Nanobody variants against a Comamonadaceae thioredoxin domain-containing protein

An alanine near the end of a helix marks the binding site on the target, a thioredoxin domain-containing protein from Comamonadaceae. It offers a nanobody both a small nonpolar surface and an accessible backbone for hydrogen bonding. All structures and binding effects described here are computed, not measured.

Target sequence: MLISNTPSSNSLLVVCLCADWCGVCREYLDRFDQVKALILADDPNARFLWIDVEDDADLLHPMDVDDFPTLLIAMGDNPHFFGPLVPQAQTLERMIRTALKATANEGLADPNLRALVGRIQTEKTDP

Starting nanobody sequence: EVQVVESGGGLVQPGGSLRLSCAASGFTVPFSTLVVGWYRQAPGNQHERVAIITSTLLTNYPDSVKGRFTISRDNAKNTGYLQMNSLKSEDTAVYYCATIRVLRSGDGILYWGQGTQVTVSS

A model of the two together, with the target as the first chain:
Amino acid sequence: MLISNTPSSNSLLVVCLCADWCGVCREYLDRFDQVKALILADDPNARFLWIDVEDDADLLHPMDVDDFPTLLIAMGDNPHFFGPLVPQAQTLERMIRTALKATANEGLADPNLRALVGRIQTEKTDP
Amino acid sequence: EVQVVESGGGLVQPGGSLRLSCAASGFTVPFSTLVVGWYRQAPGNQHERVAIITSTLLTNYPDSVKGRFTISRDNAKNTGYLQMNSLKSEDTAVYYCATIRVLRSGDGILYWGQGTQVTVSS
Repeated sequence: MLISNTPSSNSLLVVCLCADWCGVCREYLDRFDQVKALILADDPNARFLWIDVEDDADLLHPMDVDDFPTLLIAMGDNPHFFGPLVPQAQTLERMIRTALKATANEGLADPNLRALVGRIQTEKTDP
Repeated sequence: EVQVVESGGGLVQPGGSLRLSCAASGFTVPFSTLVVGWYRQAPGNQHERVAIITSTLLTNYPDSVKGRFTISRDNAKNTGYLQMNSLKSEDTAVYYCATIRVLRSGDGILYWGQGTQVTVSS
């Protein structure tokens, strides 16, 4: 498989930041999984992660997230969206499609956000 | 070892119906946790996804088949299905079932079948 000249620039990362006690989060999980299934069916190398902000506080430090759900969407190491999102599947799908069309230079410049993406990319769990 | 096997293809007249089956075996995780997808490929074309169904029974279809195709699953039988109605000549293709195992790392592994031929011709 041919990798782009920026090895991480083509890989989609979608992270939902939520808390177990949040009712909107509990309702959103099925919608997040619906979008995950749709995207993975076309691009199995995409990564969809659900992160509990209390369980993974060390990973998120120094980011403080208190609006839920908050979405992080990145292409490779480049964050393209970070912020709260209306908890609808159609909204997430649209945001992902926008990120897939973006060029590498359209990413967010925030160095803390880039560092967070880097930490997430290195942390893999497999059962 | 993991196996995904399609069946139910054949020759059918325009306007007709077929039901495809997708038998899955050899997984180390329950079939109920897998996403099931149906894809098709006509000669000279790229693969087209025609349906998916999630572990929670949510479905998605492209416009080309929406309203005519219905994906379903029977988790007790480790089997997925694609009901194809109102078939048209442009539905002629090899149909592939895929199961998608979602990994804890957040990505997926697709396991493909060998395909079953569907031919719509008068």

Residues are numbered sequentially along each chain, not by an antibody scheme. The alanine is target A41, whose backbone accepts a hydrogen bond from binder Y39. Next to it, target D42 forms a salt bridge with binder R49. The binder's CDR3 runs from this helix past the target loop at P44 to the strand carrying R47 and F48. Each mutant is compared with its parent, the best design up to that point.

The CDR3 mutant I100L is expected to be a stronger binder than the starting design. Isoleucine rests against target A41, whereas leucine meets the neighboring L40. The side chains are equal in size, so moving the branch away from the backbone probably improves the fit to the helix. This mutant becomes the parent.

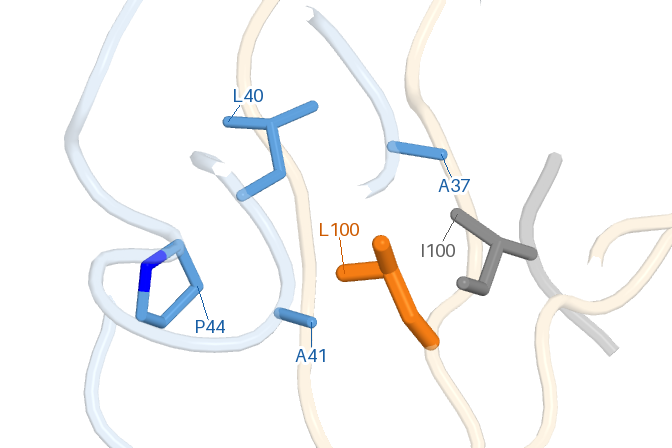
I100L is shown with the old side chain in gray, the new one in orange, and target A37, L40, A41 and P44 in blue. The close-ups each come from a single predicted structure, whose polar contacts are dashed; the description keeps to bonds found in a majority of the models.

D107L, also in CDR3, is computed to be strongly unfavorable. The parent's aspartate touches target N45, but the mutant cannot be placed reliably on the target. The edit trades a charge for a nonpolar group beside a polar loop residue, though the contacts do not establish the cause of the loss. D107 stays.

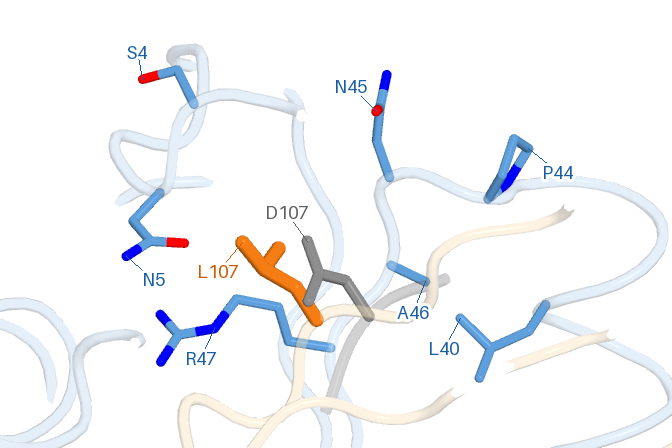
D107L is shown with target N5, P44, N45 and R47.

With the CDR3 edit S105D, the nanobody is expected to be a much weaker binder. Serine hydrogen-bonds through its backbone to target R47, and no dependable binding arrangement emerges for aspartate. A negative charge might seem suited to an arginine, but a backbone contact does not mean that the side chains face each other. The edit is dropped.

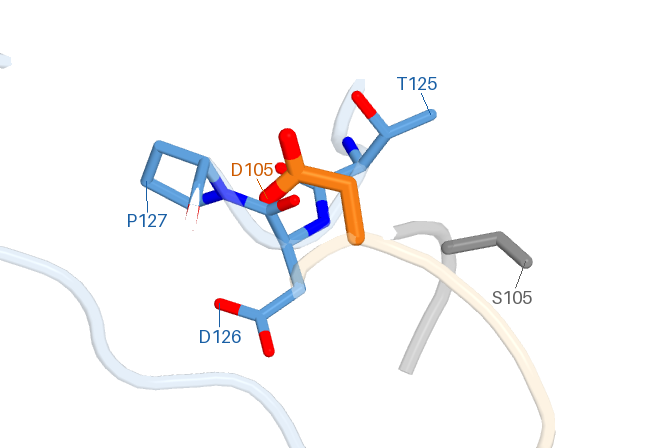
S105D is laid onto the parent's pose near target T125, D126 and P127.

L110H, farther along CDR3, is computed to be highly unfavorable. Leucine lies against target P44. Histidine keeps that contact, reaches target A41 and hydrogen-bonds to its backbone, so the contacts alone do not explain the result. Partly burying a polar ring may cost more than the new bond returns. The parent keeps L110.

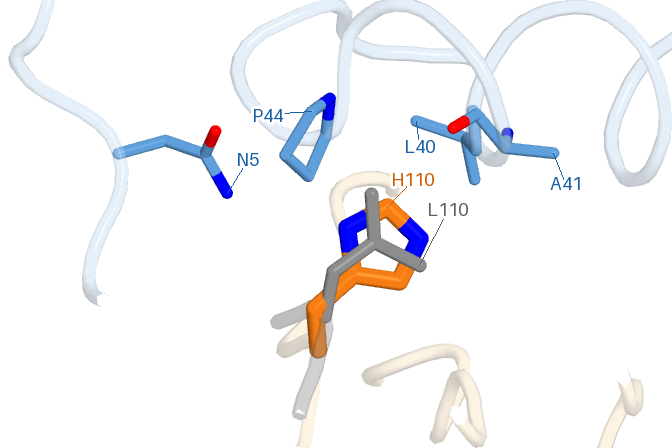
L110H appears beside target N5, L40, A41 and P44.

The CDR1 mutant V35P is expected to be a far weaker binder and is set aside. Valine only grazes target A37, yet with proline the placement of the nanobody becomes uncertain. Proline restricts the backbone and lacks an amide hydrogen, so the damage may lie in the binder's own fold.

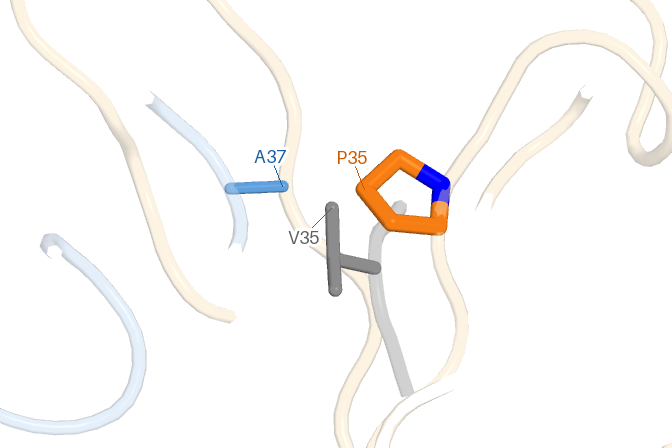
V35P is shown with target A37.

I109K in CDR3 is computed to be unfavorable by a wide margin. Isoleucine makes only glancing contact with target N5 and P44, and the lysine mutant has no well-defined bound position. Such light contacts explain little, although the nonpolar, branched side chain may help hold the loop in shape. I109 is retained.

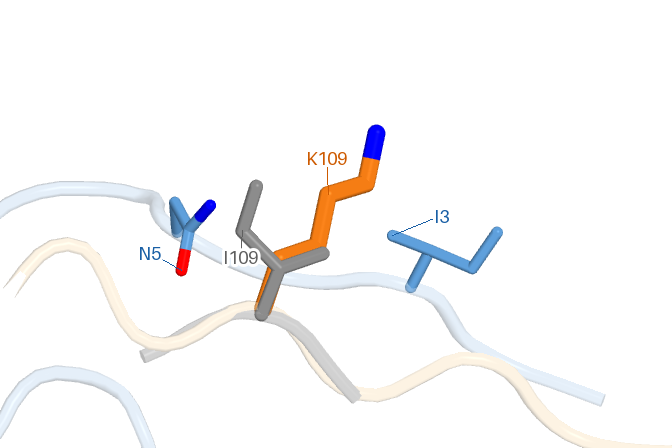
I109K is superimposed on the parent's pose beside target I3 and N5.

The CDR3 edit L100M gives a mutant that is expected to be a much weaker binder. Leucine sits against target L40, while methionine yields no trustworthy model of the complex. Methionine is also nonpolar but is longer and more flexible, which suggests, as the comparison with isoleucine does, that shape matters here. Leucine remains.

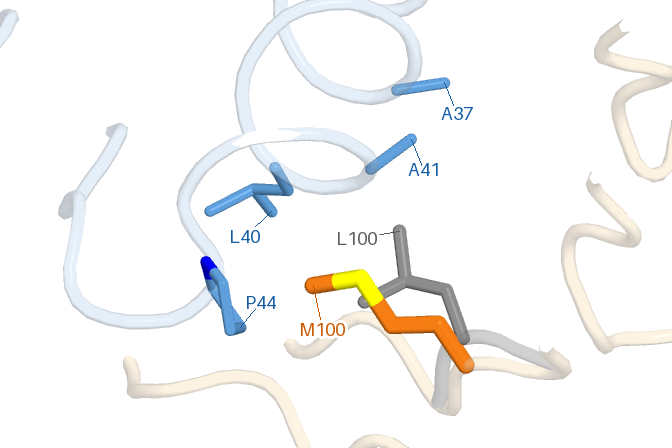
L100M is laid onto the parent's pose with target A37, L40, A41 and P44.

G106F, in the middle of CDR3, is computed to be strongly unfavorable and is not kept. Glycine forms a main-chain hydrogen bond with the backbone of target F48, and the mutant finds no convincing placement. Pairing with a strand requires a close approach, which a large ring could obstruct. The loop may also need backbone angles that glycine adopts most easily.

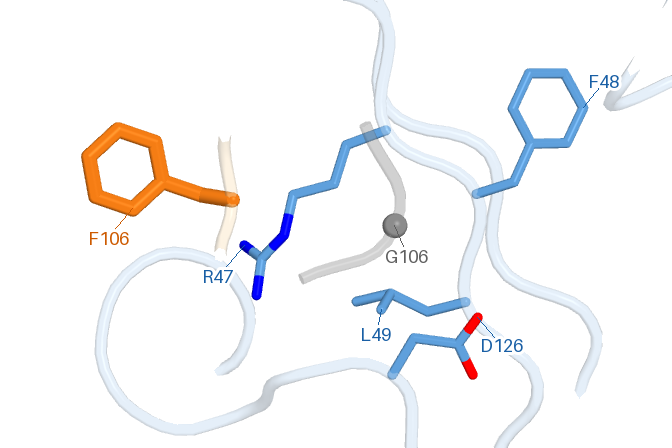
G106F is overlaid on the parent's pose near target R47, F48, L49 and D126.

The L100F mutant is expected to be a far weaker binder than the parent. The contact between CDR3 and target L40 gives way to an uncertain complex. An aromatic ring is plausibly too bulky or too flat for this spot on the helix. Leucine, computed to be better than isoleucine, methionine and phenylalanine, is carried forward.

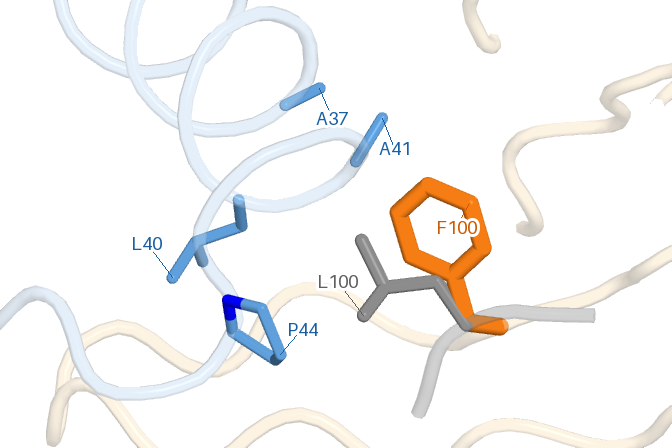
L100F appears with target A37, L40, A41 and P44.

S105K puts a positive charge in CDR3 and is computed to be very unfavorable. The parent has the backbone hydrogen bond to target R47, whereas the mutant cannot be positioned with confidence. Since aspartate also fares badly, the sign of the charge is unlikely to be the whole explanation. The position may need a small, neutral residue, and serine stays.

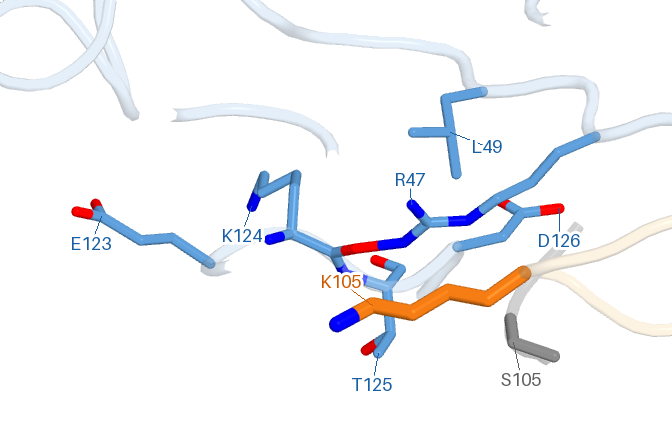
S105K is laid onto the parent's pose among target R47, L49, E123, K124 and D126.

V102I in CDR3 is computed to be favorable. Valine contacts target L40, and isoleucine holds that contact while extending to target K36, one helical turn away. The added carbon probably covers more nonpolar surface, which the stem of a lysine can supply, while preserving the branching of valine. The new parent carries I100L and V102I.

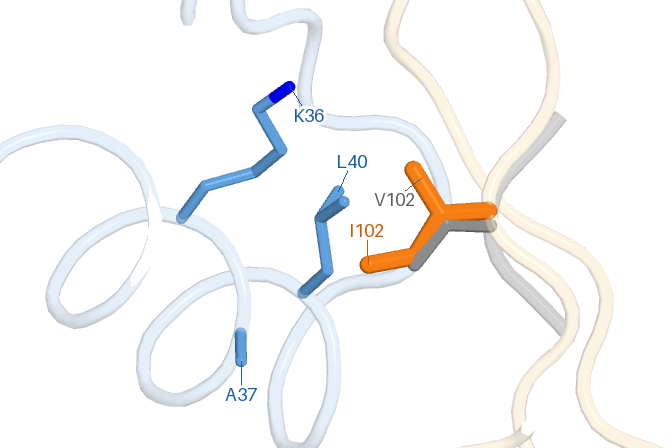
V102I is shown with target K36, A37 and L40.

The CDR3 mutant D107W is expected to be a much weaker binder. In this parent, aspartate lies against target R47, and tryptophan touches both R47 and target P7. Elsewhere, binder V35 and I52 gain contact with target A37, and binder Y111 with target M1, but the main-chain hydrogen bond between binder G108 and target P44 disappears. The large ring may shift the loop at a cost that the extra contacts cannot offset. The edit is discarded.

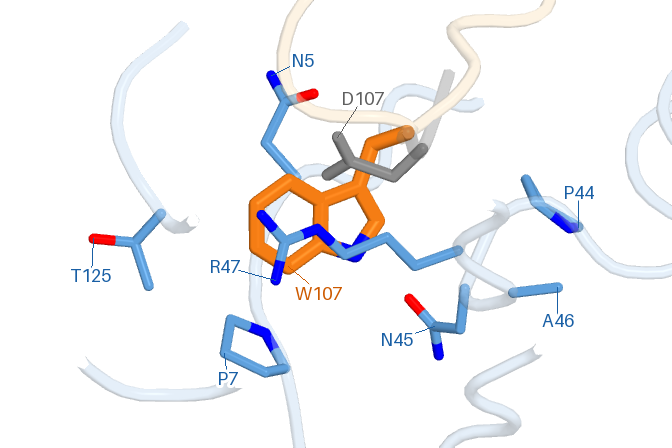
D107W appears among target N5, P7, P44, N45 and R47.

N60V in CDR2 is computed to be about neutral. Asparagine and valine both rest against target L38, so this contact seems to accept either a polar or a nonpolar side chain of modest size. The parent keeps N60.

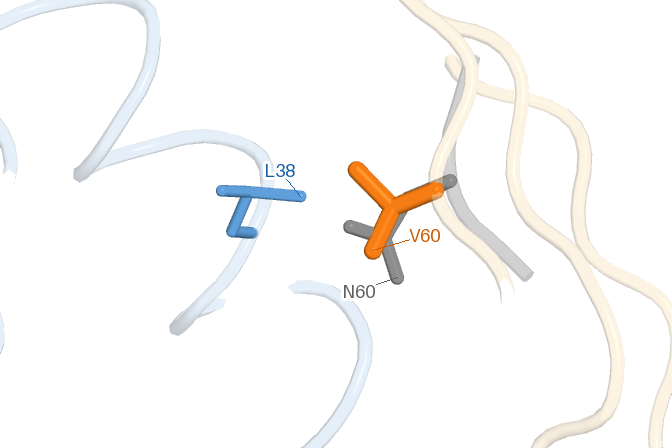
N60V is shown beside target L38.

With L58W in CDR2, the nanobody is expected to be a stronger binder. Leucine simply touches target Q34, while tryptophan both lies against it and forms a hydrogen bond to it. The indole offers a broad face and an NH donor, a combination that likely suits the glutamine amide. The edit joins I100L and V102I in the parent.

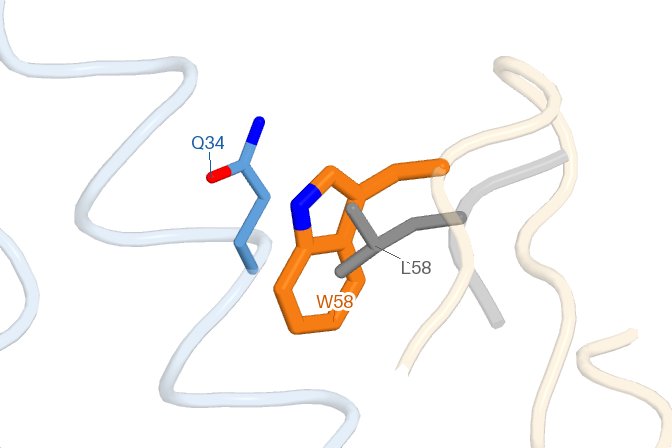
L58W is shown with target Q34.

The CDR3 mutant D107I is expected to bind about as well as the parent, which retains aspartate. Both residues contact target R47, and in the mutant binder R49 also settles against target D42. A negative charge at position 107 therefore appears dispensable, and hydrophobicity alone cannot account for the leucine and tryptophan results. Shape may matter, but leucine is assessed in an earlier parent, and the contacts do not explain why the two isomers differ.

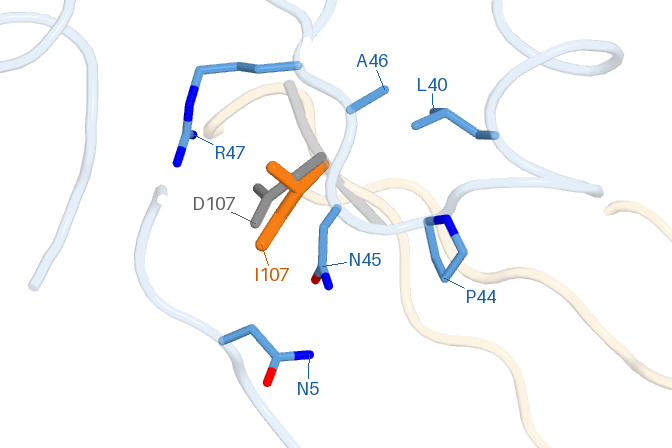
D107I appears with target N5, P44, N45 and R47.

The best design of the series combines L58W, I100L and V102I. It is expected to be a much stronger binder than the starting nanobody, and its interface is predicted with confidence.

Final nanobody sequence: EVQVVESGGGLVQPGGSLRLSCAASGFTVPFSTLVVGWYRQAPGNQHERVAIITSTLWTNYPDSVKGRFTISRDNAKNTGYLQMNSLKSEDTAVYYCATLRILRSGDGILYWGQGTQVTVSS

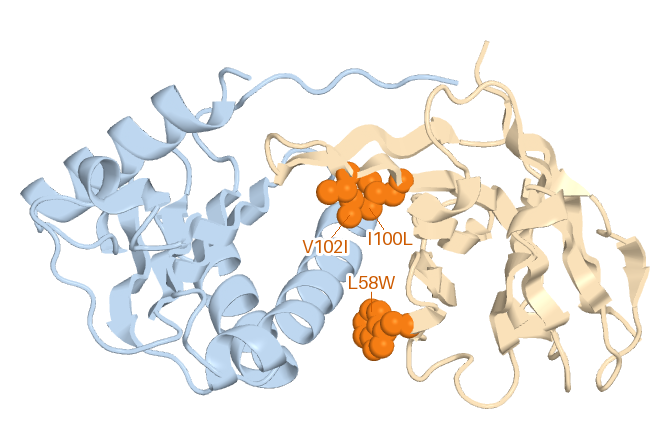
The whole final complex is shown with the target in pale blue, the binder in pale orange, and the side chains that differ from the start as orange spheres.

Along the target helix, the predictions favor closely fitted, largely nonpolar binder side chains: leucine at 100 against L40, isoleucine at 102 across K36 and L40, and tryptophan at 58, which also hydrogen-bonds to Q34. Binder position 60 accepts asparagine or valine. Binder I52 covers target A37 and L38, while framework Y39 and R49 engage target A41 and D42, although R49 also lies near the like charge of target R97. These three binder positions are untested.

Along the target loop and strand, the predictions favor a CDR3 that keeps its backbone hydrogen bonds, from S105 to target R47, G106 to target F48, and G108 to target N5 and P44. They prefer serine at 105, glycine at 106, aspartate or isoleucine at 107, and nonpolar I109 and L110 against target L2 and P44, respectively. They disfavor either charge at 105, a bulky ring at 106, leucine or tryptophan at 107, lysine at 109, histidine at 110, methionine or phenylalanine at 100, and proline at 35.